Designing an antibody Fv against Hfq

The binder covers a surface of the bacterial RNA-binding protein Hfq that runs from a helix near the N-terminus across the neighbouring strands and loops. This surface mixes hydrophobic side chains with polar and charged ones. The binder is an antibody Fv, made of heavy-chain and light-chain variable domains.

Target sequence: MAKSQINVQDQFLNKVRKEKIWVNVQLTTGKELEGYITSFDNFSLILKSSTDQLIYKHAISCISPYDKTGKFQTFEEKPGT

Starting design: VH: EVQLLESGGGLVQPGGSLRLSCAASGFTFRISTMSWVRQAPGKGLEWVSTINASGRFTYYADSVQGRFTISRDNSKNTLYLQMNSLRAEDTAVYYCAKFIYLFDTDKRSYWGQGTLVTVSS VL: QSVLTQPPSASGTPGQRVTISCSGSSSKTEDLVFSWYQQLPGTAPKLLIYSNNERPSGVPDRFSGSKSGTSASLAISGLRSEDEADYYCQGFDIFRFRHVFGGGTKLTVL

In silico complex, binder last:
């Protein structure tokens, strides 16, 4: 029997919302929008910048979080130099 | 039929530069996030770099940060990797790849055949 | 060295179920989304599993993936001689938009 599915979209959306991470949202048309994700449900999300925009998930091709600080975080610790 | 065709590999001396190209066809390249993955002879896979569809966001493995630059030309359906300050440890087969991302409707991963880069004196 | 650790080798006999582990080394690996690849000699990797437990079209259901915390597992049931290959886990950090591969596991079918 299938296990309870982990919704990786919800994992991502919850994290960027809670941590107020600025994101780039690429639409399937190629248009890009930017803002904070303030809410979402199974079908859509609200992207807030100067205004609020409702974006349906089926119109999204990619969401890319910004690193506002310019700092890197890596999977690996740096080797001793 | 989807194709990713890498080119531009070859022999180069340490400290040299090389530019790889990857010609894409058979899918909508301009809305796809693209990556480079390398594999040293007899070794495992290593992620190198990723670029978003517009080219505005680029990501690099620590081992290549500051030396390699990923770019794309969506009018030519072509992905690039500029490799500078090459080192012996950069010797590998370099693959052009498309991974599946969280919001992709195309649930397929694509890989090229790879192009060999050898860094040796 | 990778933050994702796989056993270097695994083995089984035809018809058996084998499991290949992929262990994250720190809390930085807690949010990874896992994929699995099969690589036959001289070929590019082939995707087996994405989004932790999803199979792309054309991959038989005897391949299955799971995630628990910072670790992932690939299970191969009904083992066949053609399953002899190298297997790689891949982690995707959805917040840093970075990827990492495990070191790979050579599966031998006895």
């Amino acid at each position: 029997m299938a296990k309870s599915q982990i919704n990786v979209q919800d994992q991502f959306l919850n994290k960027v919302r809670k941590e107020k991470i600025w994101v780039n949202v690429q639409l399937t048309t190629g248009k890009e929008l930017e803002g904070y994700i303030t809410s979402f449900d199974n079908f859509s999300l609200i992207l807030k910048s100067s205004t609020d925009q409702l974006i349906y998930k089926h119109a999204i091709s990619c969401i890319s979080p910004y690193d506002k600080t310019g700092k890197f975080q890596t999977f690996e610790e740096k080797p001793g130099t | 039929e989807v194709q990713l065709l890498e080119s531009g590999g070859g022999l180069v001396q340490p400290g040299g530069s090389l530019r790889l190209s990857c010609a894409a066809s058979g899918f909508t390249f301009r809305i796809s996030t693209m990556s480079w993955v390398r594999q040293a002879p007899g070794k495992g896979l290593e992620w190198v770099s990723t670029i978003n569809a517009s080219g505005r966001f680029t990501y690099y493995a620590d081992s290549v940060q500051g030396r390699f630059t990923i770019s794309r030309d969506n009018s030519k359906n072509t992905l690039y990797l500029q490799m500078n300050s090459l080192r012996a440890e950069d010797t590998a087969v370099y693959y052009c790849a498309k991974f599946i991302y969280l919001f992709d409707t195309d649930k397929r991963s694509y890989w090229g055949q790879g192009t060999l880069v050898t860094v040796s004196s | 060295q990778s933050v994702l650790t796989q056993p270097p080798s695994a083995s089984g006999t035809p018809g058996q179920r084998v499991t290949i582990s992929c262990s994250g080394s720190s809390s930085k690996t807690e949010d990874l989304v896992f994929s699995w690849y099969q690589q036959l000699p001289g070929t590019a990797p082939k995707l087996l599993i994405y989004s932790n437990n999803e199979r792309p079209s054309g991959v038989p259901d005897r391949f299955s993936g799971s995630k628990s915390g910072t670790s992932a597992s690939l299970a191969i049931s009904g083992l066949r001689s053609e399953d002899e290959a190298d297997y790689y886990c891949q982690g995707f950090d959805i917040f840093r938009f970075r990827h990492v591969f495990g070191g790979g596991t050579k599966l031998t079918v006895l």

Residues are numbered sequentially along each chain, without an antibody numbering scheme. All structures and changes in binding described here are computed predictions, unconfirmed by measurement. Each trial makes one mutation in the parent sequence, meaning the best design so far, and is judged against it.

Trial 1 makes the mutation T58->I in CDR-H2, where the heavy-chain threonine has no consistent contact with Hfq. The change is predicted to be advantageous and enters the parent sequence. The isoleucine only grazes target K78 and P79, and the Fv shifts on the target. Such light contacts do not clearly explain the gain.

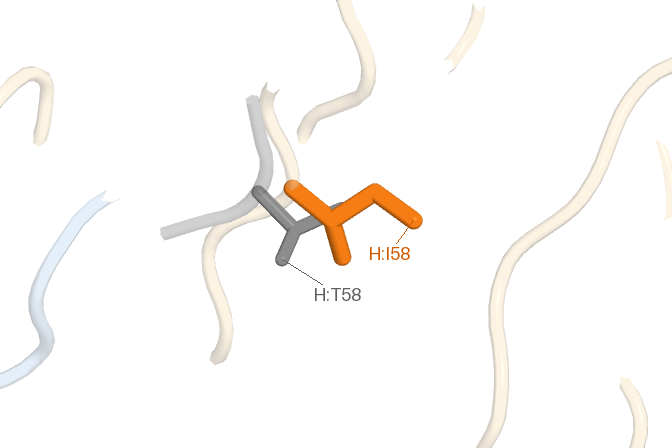
Heavy-chain T58->I, with the old side chain in gray and the new in orange; target residues, blue in close-ups, are too distant to appear here. Dashes in these pictures mark polar contacts in a single prediction; a bond that most other predictions lack is treated as absent in the text.

Trial 2 tests heavy-chain F103->Y in CDR-H3. The phenylalanine nestles between Q9, F12 and L13 of the target helix and target I60 and I63. Predicted binding is far weaker, and the parent sequence keeps F103. The variant cannot be placed reliably on Hfq. Tyrosine adds only a hydroxyl, so this largely hydrophobic pocket probably lacks either the room or a hydrogen-bond partner for it.

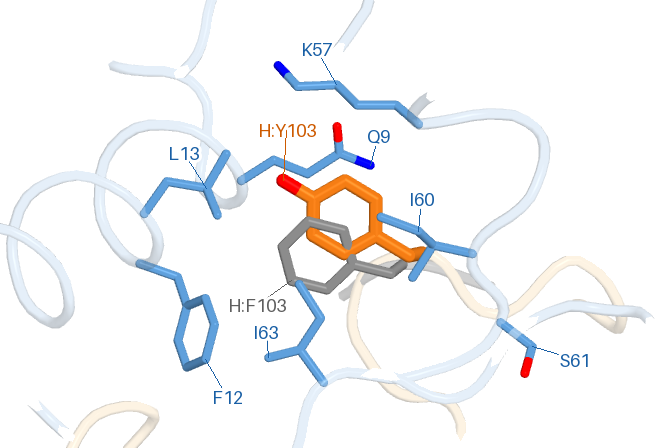
Heavy-chain F103->Y with target Q9, F12, L13, K57, I60, S61 and I63.

Trial 3 changes the next heavy-chain residue, D104->S, where the aspartate just brushes target S61. The mutation is predicted to be tolerated but brings no gain and is not kept. Serine brushes S61 too. The Fv shifts, bringing light-chain F97 against target S64 and P65, while heavy-chain I31 loses a backbone hydrogen bond to target Q26. These changes may offset one another.

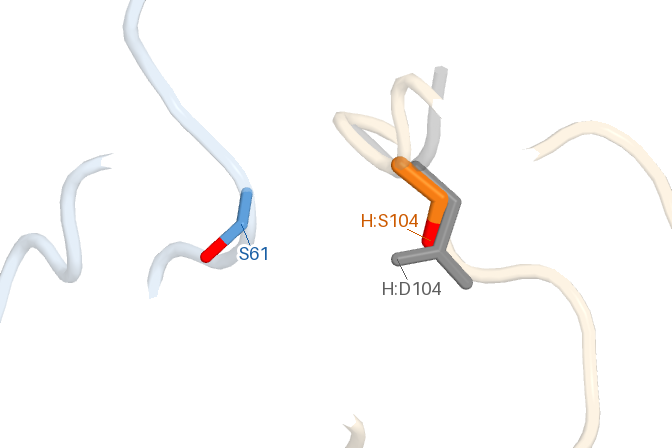
Heavy-chain D104->S beside target S61.

Trial 4 introduces heavy-chain Y101->E, also in CDR-H3, replacing a tyrosine with no lasting target contact. The variant outperforms the parent sequence in silico and takes its place. Glutamate lightly touches target S61 and C62, while heavy-chain F57 gains packing against target T74 and light-chain F97 against target P65. The benefit may be indirect, arising from how the surrounding loops settle.

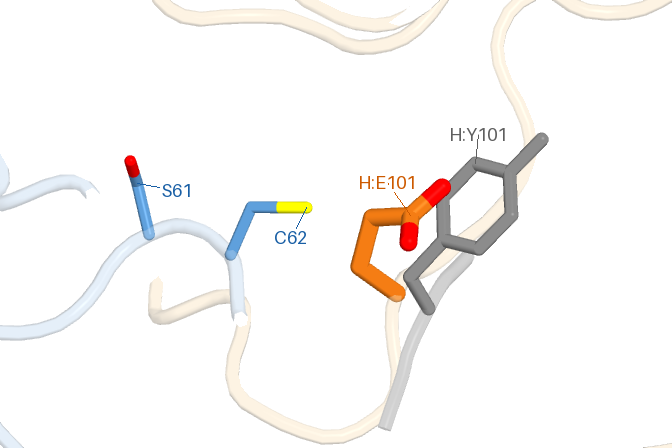
Heavy-chain Y101->E near target S61 and C62.

Trial 5 makes heavy-chain N52->T in CDR-H2, where the asparagine has a glancing contact with target S64. Predicted binding is about the same, so N52 stays. Threonine keeps that contact, although heavy-chain R56 loses its links to target E34 and Y66, and heavy-chain F57 leaves target T74. Those particular contacts seem to contribute little.

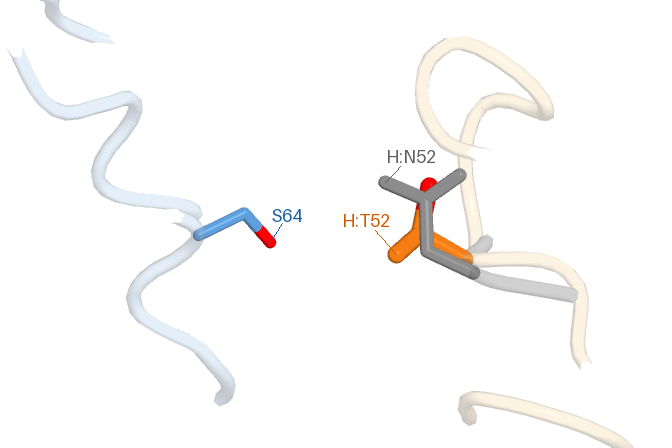
Heavy-chain N52->T beside target S64.

Trial 6 tests light-chain D31->E in CDR-L1. In the current parent sequence, the aspartate only skims target Q11. The mutation is predicted to be neutral and is not carried forward. The longer glutamate forms a salt bridge with target K15 and a backbone hydrogen bond to Q11. Exposed polar pairs compete with water, which may be why they bring no net benefit.

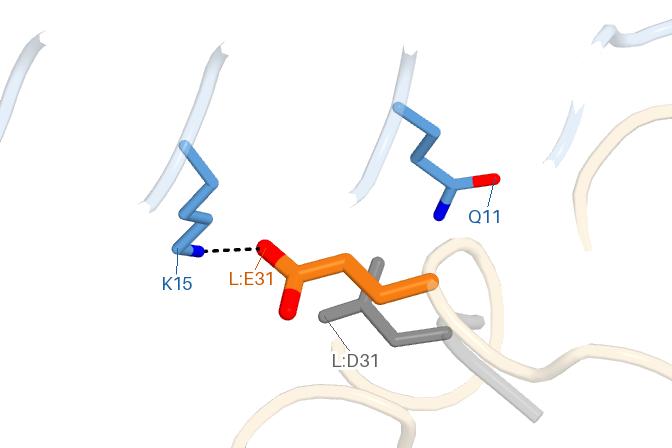
Light-chain D31->E with target Q11 and K15.

Trial 7 introduces light-chain I94->R in CDR-L3, where isoleucine rests against Q11 and F12 of the target helix. This is predicted to be severely damaging, and I94 is retained. No dependable bound arrangement emerges for the variant. A likely cause is that a long, charged side chain fits poorly against the F12 ring, and nearby target K15 may also repel it.

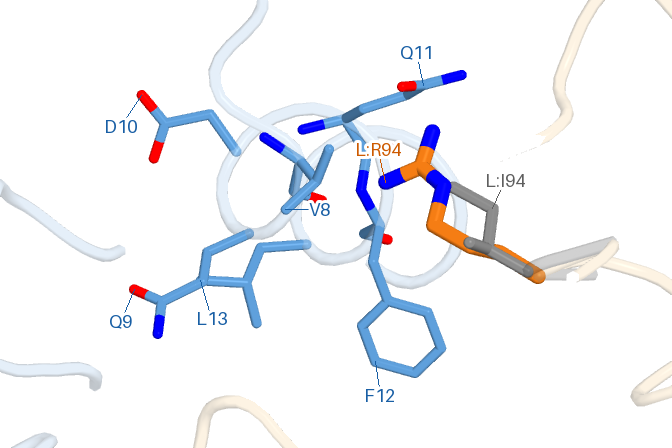
Light-chain I94->R, overlaid on the parent sequence's pose, with target V8, Q9, D10, Q11, F12 and L13.

Trial 8 makes the adjacent mutation, light-chain F95->S. In the parent sequence, the ring lies against target K15. Predicted binding is much weaker, and the mutation is discarded. Serine scarcely reaches K15, and heavy-chain R56 and F57 lose contacts with target Y66 and T74, respectively. Lysine has a long hydrocarbon stem, which a ring can probably cover far better than a small polar group.

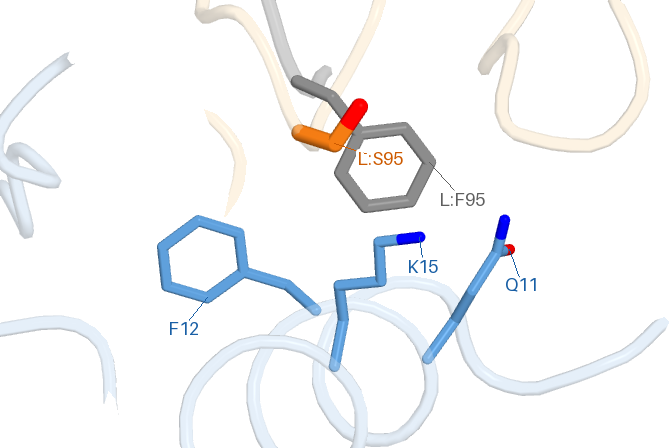
Light-chain F95->S with target Q11, F12 and K15.

Trial 9 tests light-chain E54->L in CDR-L2, where the glutamate makes no stable contact with Hfq. The mutation is predicted to strengthen binding and joins the parent sequence. Leucine settles against target A2, S4 and Q5. New hydrogen bonds link light-chain N53 to target S4, and both light-chain S51 and the heavy-chain L102 backbone to target Q5, although heavy-chain F57 leaves target T74. An uncharged side chain probably lets this loop lie closer to the target's N-terminus.

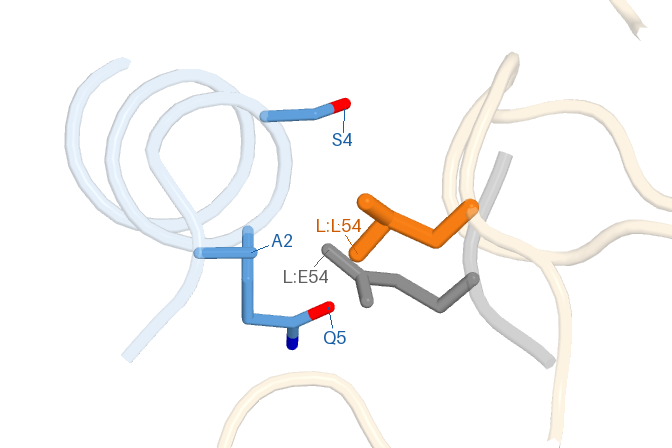
Light-chain E54->L with target A2, S4 and Q5.

Trial 10 makes heavy-chain R56->F in CDR-H2. The arginine forms salt bridges with E32 and E34 on a target strand. The variant underperforms in silico, so R56 remains. Phenylalanine packs against target F72 instead, and light-chain D31 loses a backbone hydrogen bond to target Q11. Aromatic packing apparently cannot repay the loss of charge pairing at this acidic patch.

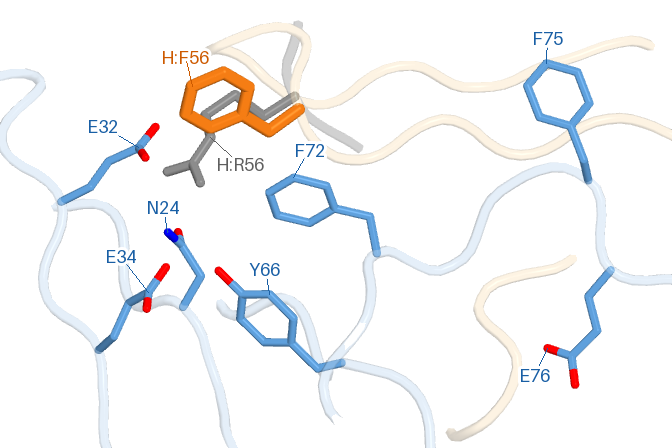
Heavy-chain R56->F with target N24, E32, E34, Y66, F72, F75 and E76.

Trial 11 returns to CDR-L2 with light-chain L54->N, replacing the leucine that lies against target A2, S4 and Q5. Predicted binding is essentially unchanged, and the parent sequence keeps leucine. Asparagine trades the packing for a hydrogen bond to S4, while light-chain D31 exchanges its salt bridge with target K15 for a hydrogen bond to target Q11. Since polar and hydrophobic residues serve alike, the earlier gain may owe more to removing glutamate than to adding hydrophobic surface.

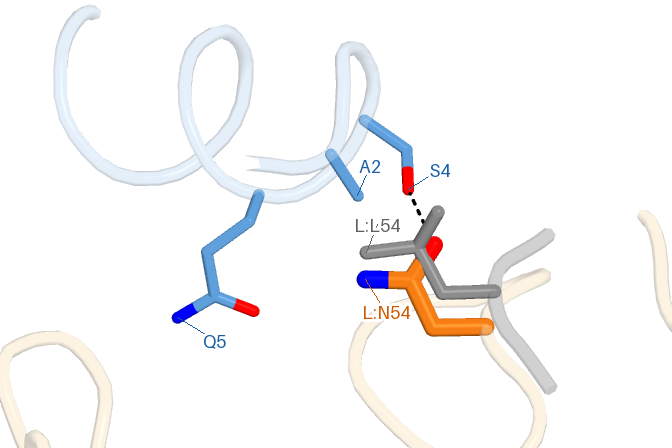
Light-chain L54->N with target A2, S4 and Q5.

Trial 12 introduces heavy-chain S54->L in CDR-H2, where serine hydrogen-bonds to target E32. The mutation is predicted to weaken binding and is dropped. Leucine presses against E32 without that bond. Heavy-chain R30 and light-chain S51 also lose hydrogen bonds to target T29 and Q5, respectively, and light-chain F97 leaves target S64. A bulky nonpolar group probably makes a poor neighbour for the carboxylate and disturbs the wider fit.

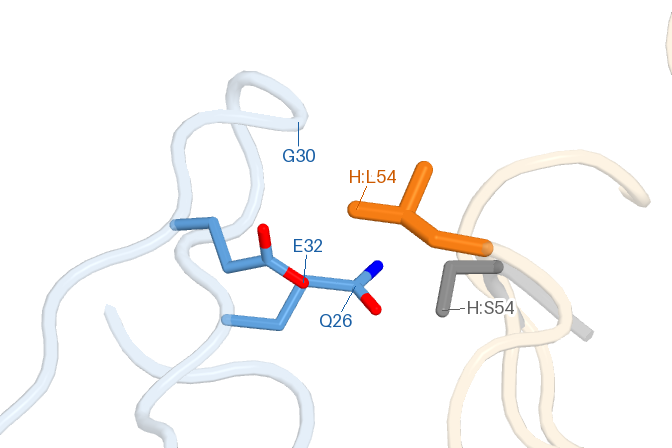
Heavy-chain S54->L with target Q26, G30 and E32.

Trial 13 tests heavy-chain F57->L in the same loop. The phenylalanine spans target N24, S64 and Y66. Predicted binding is weaker, so F57 stays. Leucine still meets N24 and Y66 but no longer packs against S64, suggesting that the breadth of the flat ring matters as well as its hydrophobicity.

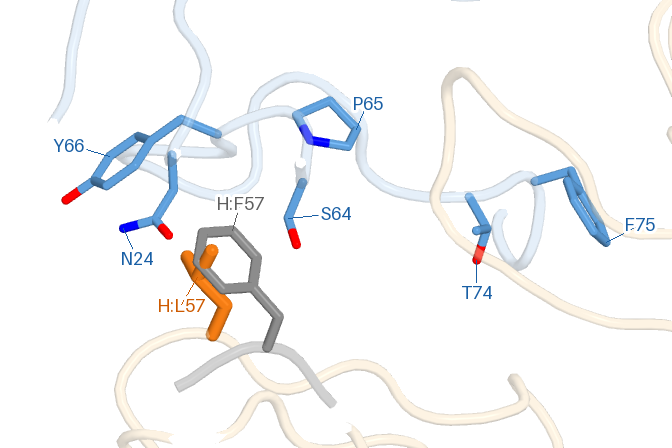
Heavy-chain F57->L with target N24, S64, P65, Y66, T74 and F75.

Trial 14 makes heavy-chain R30->N in CDR-H1, where arginine donates a hydrogen bond to the backbone of target T29. The change is predicted to be tolerated, without advantage, and is not adopted. Asparagine only brushes target Q26, and light-chain F97 loses its packing against target S64. The bond to T29 appears dispensable, perhaps because fixing a flexible arginine in place costs about what the bond returns.

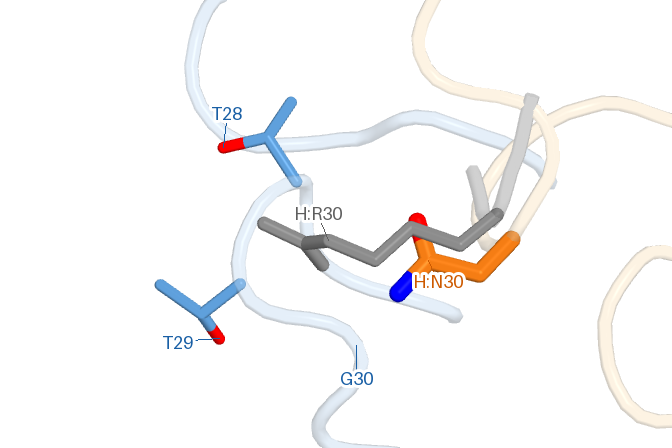
Heavy-chain R30->N near target T28, T29 and G30.

Trial 15 tests heavy-chain F103->W in CDR-H3, replacing the ring held among target Q9, F12, L13, I60 and I63. The variant underperforms the parent sequence in silico and is set aside. Tryptophan keeps those neighbours and also reaches target K57 and C62, while light-chain D31 loses its backbone hydrogen bond to target Q11. Wider contact need not mean a better fit. Together with the tyrosine result, this suggests a pocket matched to the size and nonpolar character of phenylalanine.

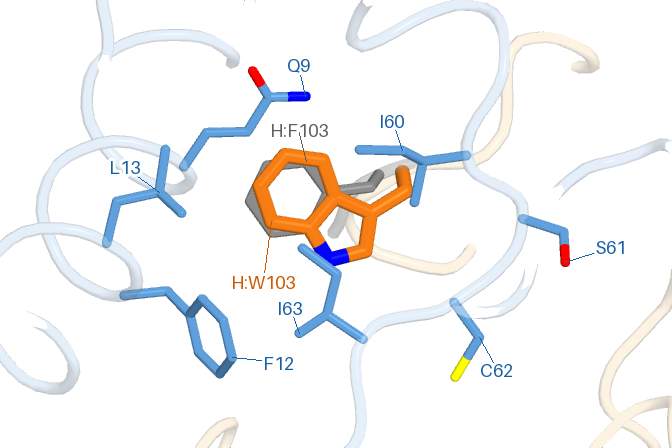
Heavy-chain F103->W with target Q9, F12, L13, I60, S61, C62 and I63.

The best design overall carries heavy-chain T58->I and Y101->E and light-chain E54->L. Its predicted binding is far stronger than that of the starting design, and its interface is modelled with confidence.

Final design: VH: EVQLLESGGGLVQPGGSLRLSCAASGFTFRISTMSWVRQAPGKGLEWVSTINASGRFIYYADSVQGRFTISRDNSKNTLYLQMNSLRAEDTAVYYCAKFIELFDTDKRSYWGQGTLVTVSS VL: QSVLTQPPSASGTPGQRVTISCSGSSSKTEDLVFSWYQQLPGTAPKLLIYSNNLRPSGVPDRFSGSKSGTSASLAISGLRSEDEADYYCQGFDIFRFRHVFGGGTKLTVL

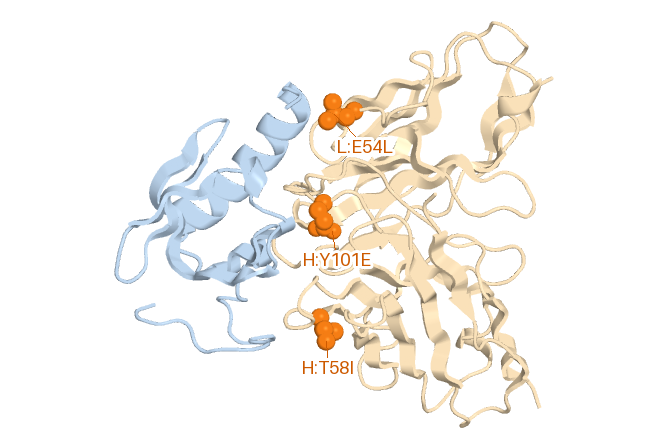
The whole final complex, with Hfq in pale blue, the Fv in pale orange and the side chains that differ from the start as orange spheres.

The predictions favor a binder that covers the Hfq helix with well-fitted hydrophobic side chains: heavy-chain F103 in the pocket beside target F12 and L13, light-chain I94 against target Q11 and F12, and light-chain F95 over target K15. On the strands, they favor a small hydrogen-bonding residue at heavy-chain position 54 and a positive charge at 56, facing the acidic patch of target E32 and E34. Heavy-chain position 57 is best served by an aromatic ring across target N24, S64 and Y66.

The predicted gains all come from positions that initially lack steady contact, with isoleucine favored at heavy-chain 58, glutamate at heavy-chain 101, and uncharged leucine or asparagine at light-chain 54. Heavy-chain positions 30, 52 and 104 and light-chain 31 accept the polar replacements tried. The changes to avoid, according to these models, are putting charged or small polar residues in place of the hydrophobic helix contacts, enlarging the ring in the pocket, replacing the ring on the strands with leucine, and giving the acidic patch nonpolar partners.